Mutating an antibody Fv against a bacterial nucleotidyl transferase domain protein

The target is a bacterial polymerase nucleotidyl transferase domain-containing protein: MIDLDTYQTQIADICKALAIKRLDLVGSAARDDFCPLDSDIDVLVEFEGSADLFHRYFELKARLEALFGKKVDVIQARAVKNPYVRKTIERDRILVYGA

The starting Fv, with each chain numbered sequentially: VH: EVQLVESGGGLVQPGGSLRLSCAASGFTFSYYIMNWVRQAPGKGLEWVGEIENKLFKYTTHYAESVKGRFTISRDDSKNSLYLQMNSLKTEDTAVYYCARIDDPDGTKFSYDYYLDPWGQGTTVTVSS VL: DIVMTQTPLSLSVTPGQPASISCKSSQSLEYSPGKDALNWVLQKPGQSPQRLIYEATNRASGVPDRFSGSGSGTDFTLKISRVEAEDVGVYYCMQNWYDYTFGQGTKLEIK

Predicted structure:
């Protein structure tokens, strides 16, 4: 599992700047089977509002990649519709920012 | 085999209220995200809103045009979806469809999901 | 909301002729490199809508290869290489990047 305490302030600053309502760690990065050399980091995002989503999405991805030094896949929570994927996400998600 | 049947449409005056129901059968209703979509006479489709399943705490999302006036709810024990419509306007005149989100590939984190099936619709007319 | 604008709103096409429908979004629909959250949907007379194209360019299962989608970002096109009588109906583009927004629809008729 990735160590979030190291990055907590920087993640909060990024999320505030991009009007992010909630950010969670999901997938293998949220589990004990995370492989630092092989695994990408998956984050689940809830945006505040619908303005300028392209910029906010790619800027979040870019800033988190710079912060973690790894590829980051950004997943918009409102787009996850498959019930089996949703069940897995809810089981494994770890809150990183927001309510 | 999979069916959605809407009911509760009718004639109502502006400012009035109406409650639509959607009865589901042929699938595990409690697993799926459910949606309302409407179509005004001679016009195109307009998404109204959605309600998530229990795992996502039945969170609702609405189109801006109905936010604050419409409320989506569900009763998983009755396989039923509801739309409470308040402060109705003539612009709300439409056929209202319920629809299920389907993602048959199960592909994680992709946008290949779609609304299937749809019900037959129930007609709401808002006029004075 | 993300606004979707279709042109034309109406087409009248001789069978066997091509048709082309344009869709523009108020924001980019690119959610990953080379992937756009844009769908094309057909509502045949008296029927529920059916999916034709997803992720801007991919045909849904069972959709004939005369239908093709193209474009990226904010500009998208649906093409029918040779229109058949069964293709009549209303065609919608729809974004599913942030909730759902449909275009106004394009009514296709055979003349």
């Amino acid at each position: 599992m990735i160590d979030l305490d190291t990055y907590q302030t920087q993640i909060a600053d990024i999320c505030k700047a991009l009007a992010i309502k909630r950010l969670d760690l999901v997938g293998s990065a949220a589990r004990d089977d995370f492989c630092p050399l092989d695994s990408d980091i998956d984050v689940l995002v809830e945006f505040e509002g619908s303005a300028d989503l392209f910029h906010r999405y790619f800027e979040l991805k870019a800033r988190l990649e710079a912060l973690f030094g790894k590829k980051v896949d950004v997943i918009q929570a409102r787009a996850v519709k498959n019930p089996y994927v949703r069940k897995t996400i809810e089981r494994d998600r770890i809150l990183v920012y927001g309510a | 085999e999979v069916q959605l049947v809407e009911s509760g449409g009718g004639l109502v005056q502006p400012g009035g209220s109406l409650r639509l129901s959607c009865a589901a059968s042929g699938f595990t209703f409690s697993y799926y995200i459910m949606n309302w979509v409407r179509q005004a006479p001679g016009k195109g489709l307009e998404w109204v809103g959605e309600i998530e399943n229990k795992l996502f705490k039945y969170t609702t999302h609405y189109a801006e045009s109905v936010k604050g006036r419409f409320t989506i709810s569900r009763d998983d024990s009755k396989n039923s979806l509801y739309l409470q419509m308040n402060s109705l306007k003539t612009e709300d005149t439409a056929v209202y469809y319920c629809a299920r989100i389907d993602d048959p590939d199960g592909t994680k984190f992709s946008y290949d999901y779609y609304l299937d099936p749809w019900g037959q619709g129930t007609t709401v007319t808002v006029s004075s | 909301d993300i606004v979707m604008t279709q042109t034309p709103l109406s087409l009248s096409v001789t069978p066997g002729q091509p048709a082309s429908i344009s869709c523009k979004s108020s924001q980019s629909l690119e959610y990953s490199p080379g992937k756009d959250a844009l769908n094309w949907v057909l509502q045949k007379p008296g029927q529920s809508p059916q999916r034709l194209i997803y992720e801007a360019t991919n045909r849904a299962s069972g959709v004939p290869d005369r239908f093709s989608g193209s474009g990226s970002g904010t500009d998208f096109t649906l093409k029918i290489s040779r229109v058949e009588a069964e293709d009549v109906g209303v065609y919608y583009c729809m974004q599913n990047w942030y909730d759902y927004t449909f275009g106004q629809g394009t009514k296709l008729e055979i003349k």

Every structure and binding outcome here comes from computation, and nothing has been measured.

1. For the variant with H:S110W and L:W97F (H: is the binder's heavy chain, L: its light chain, and target residues have no prefix), predicted binding strength shrinks. In the starting design, L:W97 in CDR-L3 rests against L53, Y57 and Q76, while H:S110 in CDR-H3 only grazes A79. The variant gives no reliable pose, so lost ring surface and crowding by the new tryptophan are both possible causes. The starting design remains the incumbent.

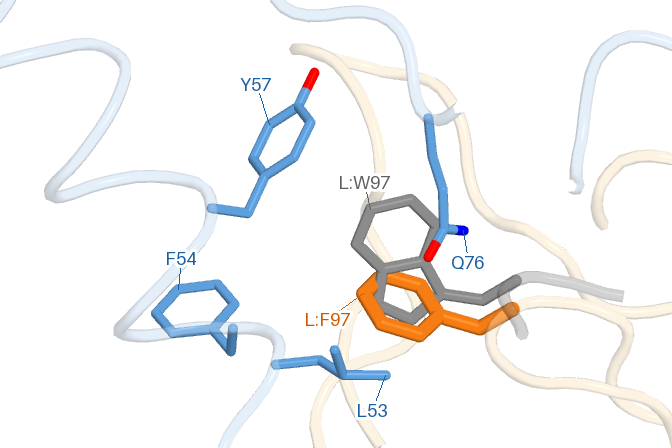
L:W97F overlaid on the earlier pose, with the old side chain gray, the new one orange, and target residues L53, F54, Y57 and Q76 blue. These views use one predicted model apiece and draw its polar contacts as dashes; the text goes by what most predictions agree on, which may be fewer bonds.

2. When it comes to H:F56W with L:S28Q, modelled binding gets better. In CDR-H2, the phenylalanine touches R86 and E90 on a target helix, whereas the tryptophan reaches L44, R86, I89 and R93. Both serine and glutamine at L:28, in CDR-L1, lie against F54. The broader ring plausibly buries more surface, though neither mutation is tested alone. Both pass into the new incumbent.

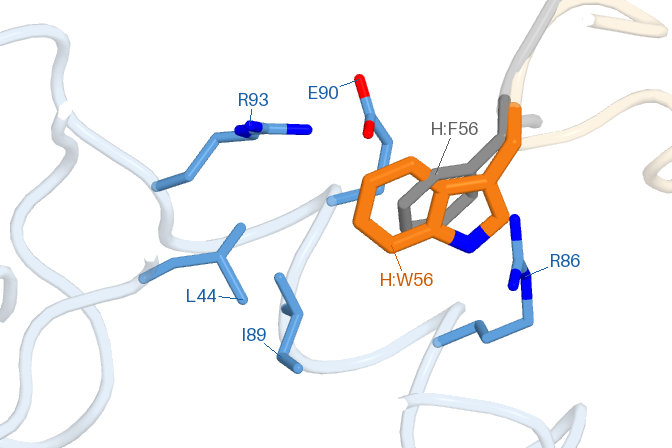
H:F56W beside target residues L44, R86, I89, E90 and R93.

3. The computed effect of H:L55M with H:Y111I is neutral. Methionine in CDR-H2 keeps the leucine's contact with K87 and adds E90. Isoleucine in CDR-H3 still meets A79 but cannot make the tyrosine's hydrogen bond to Q76, which suggests that bond is dispensable. The incumbent stays.

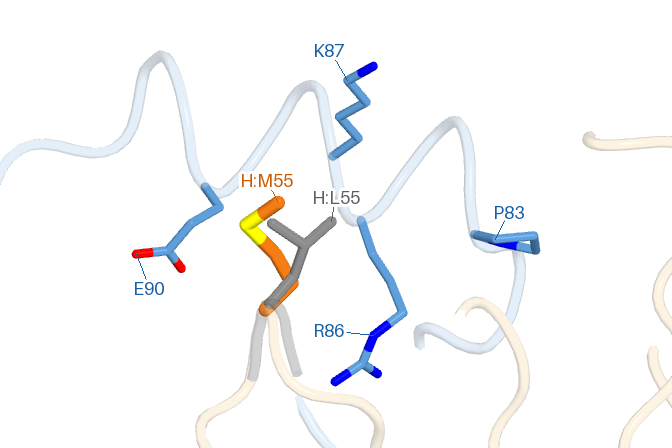
H:L55M beside target residues P83, R86, K87 and E90.

4. Predicted affinity with H:I33A, H:W56N and L:Y98D declines steeply from the incumbent's. The mutations shorten side chains that contact K81 and R86 (H:I33, in CDR-H1), the patch around R86 (H:W56), and G49, S50, L53 and R78 (L:Y98, in CDR-L3). Losing so much packing at once may be the trouble, but no trustworthy pose emerges to show it. None is kept.

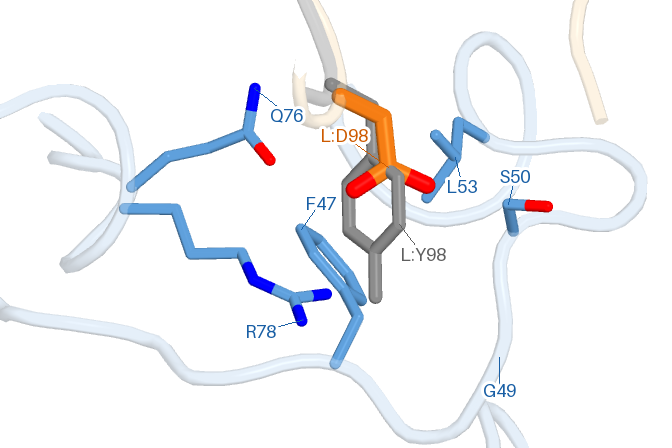
L:Y98D overlaid on the earlier pose, near target residues G49, S50, L53 and R78.

5. The form carrying H:I33L, H:W56F and L:D99L is expected to grip the target far less tightly. It cannot be placed with confidence, so any explanation rests on the old contacts. Leucine cannot replace the salt bridge from L:D99 in CDR-L3 to R78, and both heavy-chain mutations reshape side chains that touch R86. The incumbent stands.

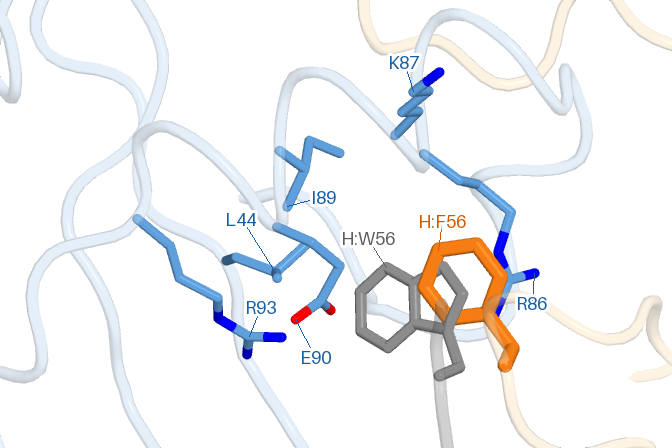
H:W56F beside target residues L44, R86, I89, E90 and R93.

6. Next come H:W56E, H:D103T and L:W97H, and the predicted outcome is a loss of affinity. Glutamate forms a salt bridge with R86, but gives up the tryptophan's wider packing and sits near the like charge of E90. Threonine in CDR-H3 stays against K81 and N82 without the backbone hydrogen bond to N82. Histidine retains L53 but loses Y57 and the backbone bond to Q76. The new charge pair apparently cannot cover these costs, and the set is dropped.

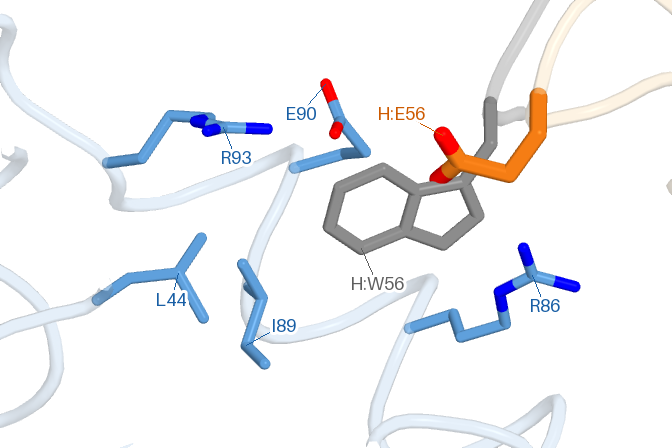
H:W56E beside target residues L44, R86, I89, E90 and R93.

7. For the variant with H:L55N, H:Y111S and L:D99T, computed binding strength shrinks sharply. Small polar groups replace the side chains lying on K87 and A79, and L:99 loses the charge it pairs with R78. With no dependable model of the complex, these possible costs cannot be separated. The incumbent is unchanged.

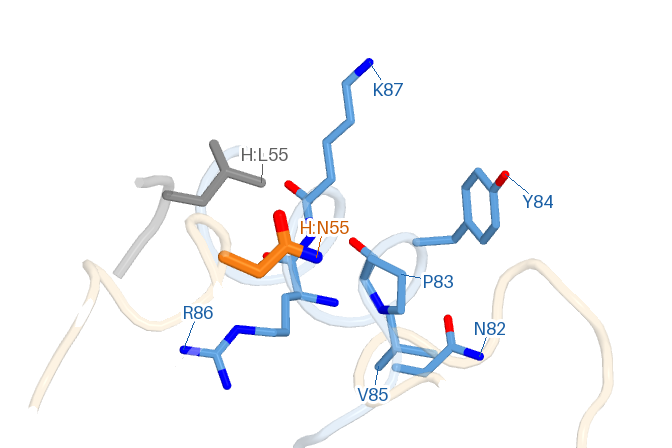
H:L55N overlaid on the earlier pose, near target residues P83, R86 and K87.

8. With H:Y31N, H:W56N and L:Q28S, predicted binding gets much worse. In the incumbent, H:Y31 in CDR-H1 leans on P83, H:W56 covers the area around R86 and I89, and L:Q28 meets F54. Every replacement is smaller, so reduced burial is a reasonable guess, although the variant's pose is too uncertain to check. All three are discarded.

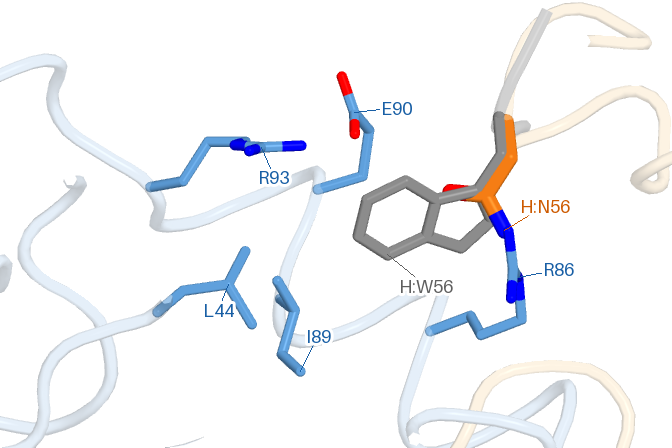
H:W56N overlaid on the earlier pose, near target residues L44, R86, I89 and R93.

9. The modelled effect of L:Y98D with L:D99L is strongly unfavorable. These neighbors both hold R78, the tyrosine through packing and a hydrogen bond, the aspartate through a salt bridge. The variant in effect moves the acid back a position, toward the hydrophobic L53, and offers the arginine a leucine. That looks like a chemical mismatch, but there is no reliable pose to confirm it. The incumbent stays.

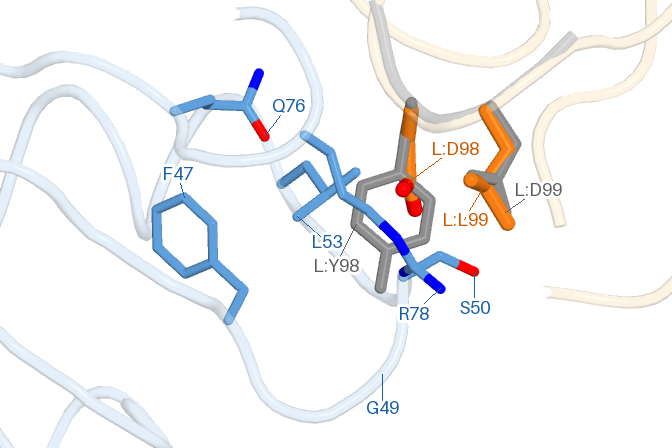
L:Y98D and L:D99L overlaid on the earlier pose, near target residues G49, S50, L53 and R78.

10. Predicted affinity with H:Y31D, H:I101D and H:Y111F improves on the incumbent's. At H:101 in CDR-H3, isoleucine merely touches the target loop residue K81, while aspartate keeps that contact and adds a salt bridge. H:D31 still meets P83, and H:F111 stays on A79 while losing the hydrogen bond to Q76. Elsewhere, H:N53 gains a hydrogen bond to R86. Pairing the lysine's charge is a plausible explanation, though it is not isolated. All three mutations carry forward.

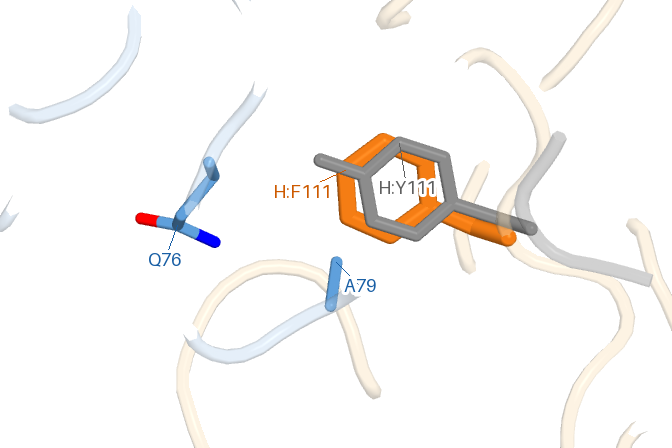
H:Y111F beside target residues Q76 and A79.

11. The form with H:D31I, H:W56F and L:D99N is predicted to grip the target about as tightly. Isoleucine adds Y84 to the P83 contact. Phenylalanine keeps R86 and picks up E90, but loses A77, V80 and I89. Asparagine holds R78 by a hydrogen bond in place of the salt bridge. A smaller aromatic at H:56 and an amide at L:99 thus seem tolerable in this combination, but the incumbent remains.

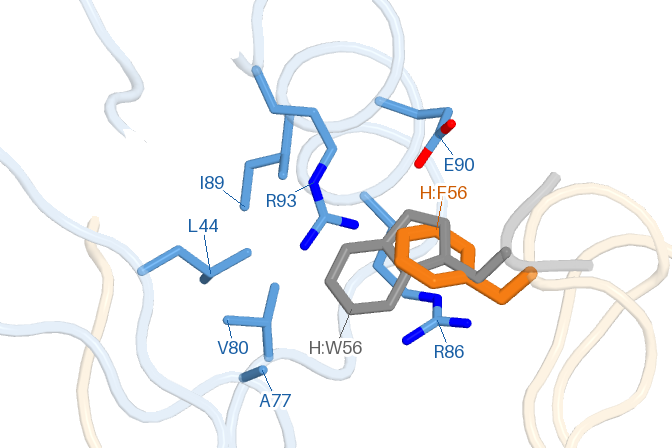
H:W56F beside target residues A77, V80, R86, I89 and E90.

12. For L:Q28Y with L:Y98A, the predicted outcome is essentially no change in affinity. Tyrosine at L:28 lies on F54 as glutamine does. Alanine at L:98 gives up S50 and R78 and only brushes L53, and L:W97 loses its backbone bond to Q76. The contacts do not explain the tie: either L:Y98 matters less than it appears to, or L:Y28 compensates. Neither is adopted.

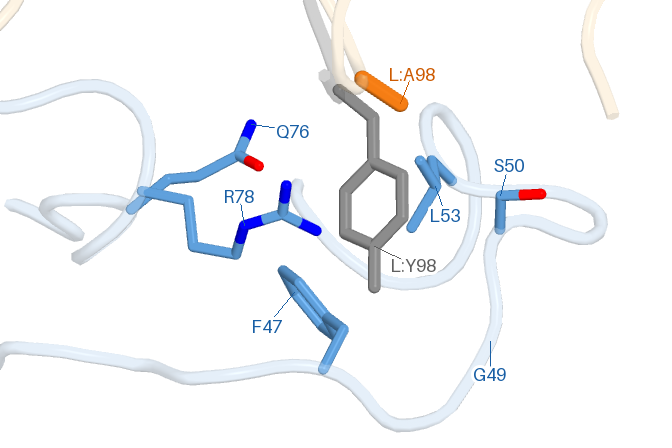
L:Y98A beside target residues S50, L53, Q76 and R78.

13. For the variant with H:D101Q, L:Q28L and L:Y100E, expected binding strength shrinks greatly. Glutamine reduces the K81 salt bridge to a hydrogen bond, and leucine still touches F54. L:Y100 in CDR-L3 only skims K81, and its glutamate replacement finds no consistent partner. H:W56 also loses V80 and its bond to the R86 backbone. The result fits a preference for an acid at H:101, although the unpaired charge at L:100 could also be costly. The incumbent holds.

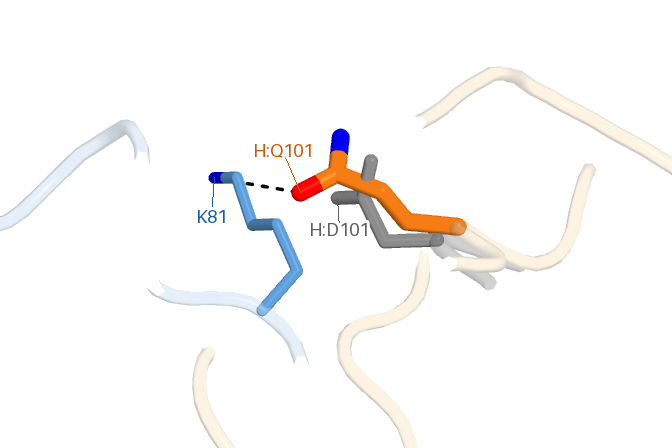
H:D101Q beside target residue K81.

14. When it comes to H:I33A with H:F109Y, computed binding gets better. The tyrosine in CDR-H3 preserves the ring's contacts with the strand residues D73 and I75, and also reaches D42 with a hydrogen bond. A ring tipped with a hydroxyl should suit this partly greasy, partly acidic patch. Alanine at H:33 loses K81 and scarcely reaches R86, so it may be helpful or simply tolerated. Both join the incumbent.

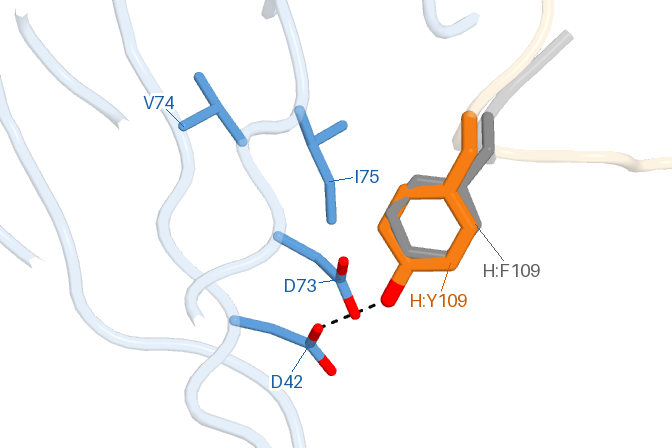
H:F109Y beside target residues D42, D73, V74 and I75.

15. The predicted effect of H:W56D with L:A60D is unfavorable. Aspartate at H:56 forms a salt bridge with R86 but abandons A77, V80 and E90. Meanwhile R86 loses its bonds to H:E52 and H:N53, although new salt bridges appear at R78 and K87. L:60, in CDR-L2, has no lasting target contact in either form. As in variant 6, an acid seems a poor trade for the ring, and the pair is dropped.

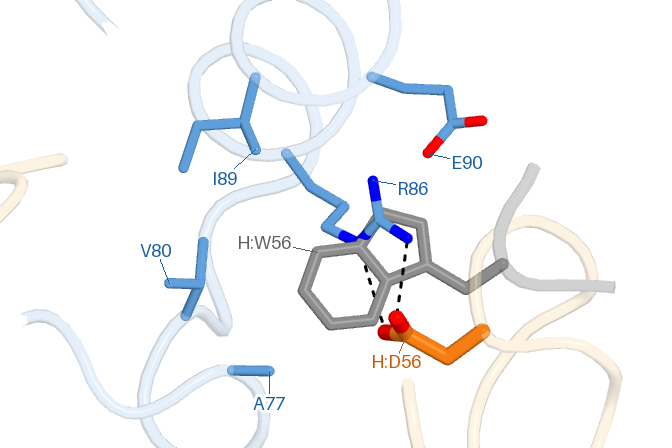
H:W56D beside target residues A77, V80, R86, I89 and E90.

16. Modelled affinity with H:F111T and L:Y98N shows no real departure from the incumbent's. Threonine lets go of A79. Asparagine has less reach than tyrosine but retains L53 and the hydrogen bond to R78. The light chain loses hydrogen bonds around S50 and L53, while H:E50 gains a salt bridge with R78 and H:E52 with K81, perhaps offsetting the losses. The incumbent stays.

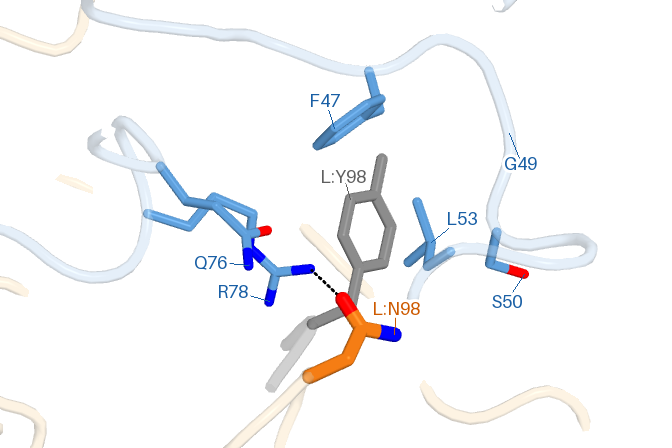
L:Y98N beside target residues G49, S50, L53 and R78.

17. The form with H:W56N and L:Q28S is expected to grip the target far less tightly. Asparagine touches and hydrogen-bonds to R86 but no longer covers A77, V80 or E90, while serine still meets F54. The contacts point toward the missing ring, though the shorter side chain at L:28 may share the blame. Neither is kept.

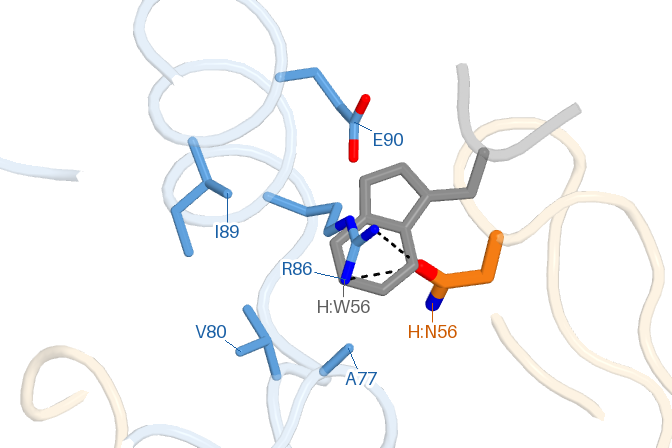
H:W56N beside target residues A77, V80, R86, I89 and E90.

18. For H:Y109H with L:Y98F, the predicted outcome is about the same affinity. Histidine stays on D73 and I75 but loses D42. Phenylalanine keeps the tyrosine's packing against G49, S50, L53 and R78 without its hydrogen bond to R78. Neither hydroxyl appears essential, which cautions against crediting variant 14 entirely to the D42 bond. The incumbent is retained.

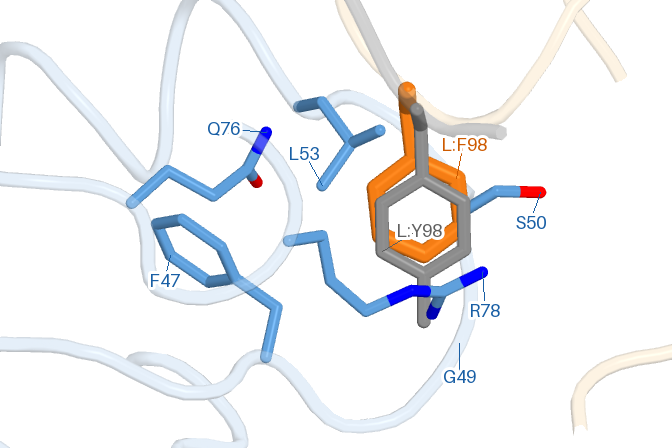
L:Y98F beside target residues G49, S50, L53 and R78.

The best design overall is variant 14, which carries H:Y31D, H:I33A, H:F56W, H:I101D, H:F109Y, H:Y111F and L:S28Q. It is predicted to bind far better than the start, with moderate confidence in the modelled interface.

Its sequences are: VH: EVQLVESGGGLVQPGGSLRLSCAASGFTFSDYAMNWVRQAPGKGLEWVGEIENKLWKYTTHYAESVKGRFTISRDDSKNSLYLQMNSLKTEDTAVYYCARDDDPDGTKYSFDYYLDPWGQGTTVTVSS VL: DIVMTQTPLSLSVTPGQPASISCKSSQQLEYSPGKDALNWVLQKPGQSPQRLIYEATNRASGVPDRFSGSGSGTDFTLKISRVEAEDVGVYYCMQNWYDYTFGQGTKLEIK

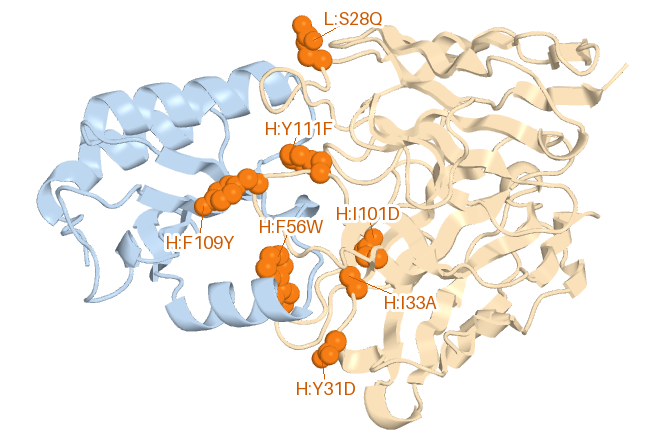
The whole final complex, with the target pale blue, the binder pale orange, and side chains that differ from the start as orange spheres.

What the predictions favor is a binder that meets this target's basic residues with acids and covers the neighboring surface with aromatic rings. H:E50 and H:D101 pair with K81, H:E52 with R86, and L:D99 with R78. A hydrogen-bonding asparagine also seems acceptable at L:99. The favored rings are tryptophan or phenylalanine at H:56 over R86, tyrosine or perhaps histidine at H:109 over D73 and I75, and tryptophan at L:97 against L53 and Y57. There is more latitude at H:31, H:111 and L:98.

The predictions disfavor asparagine or an acid at H:56, even where it bonds to R86, as well as smaller rings at L:97, aspartate at L:98, leucine or threonine at L:99, and giving up the charge at H:101. Because every variant combines mutations, these preferences are inferences, best supported where they recur, as at H:56.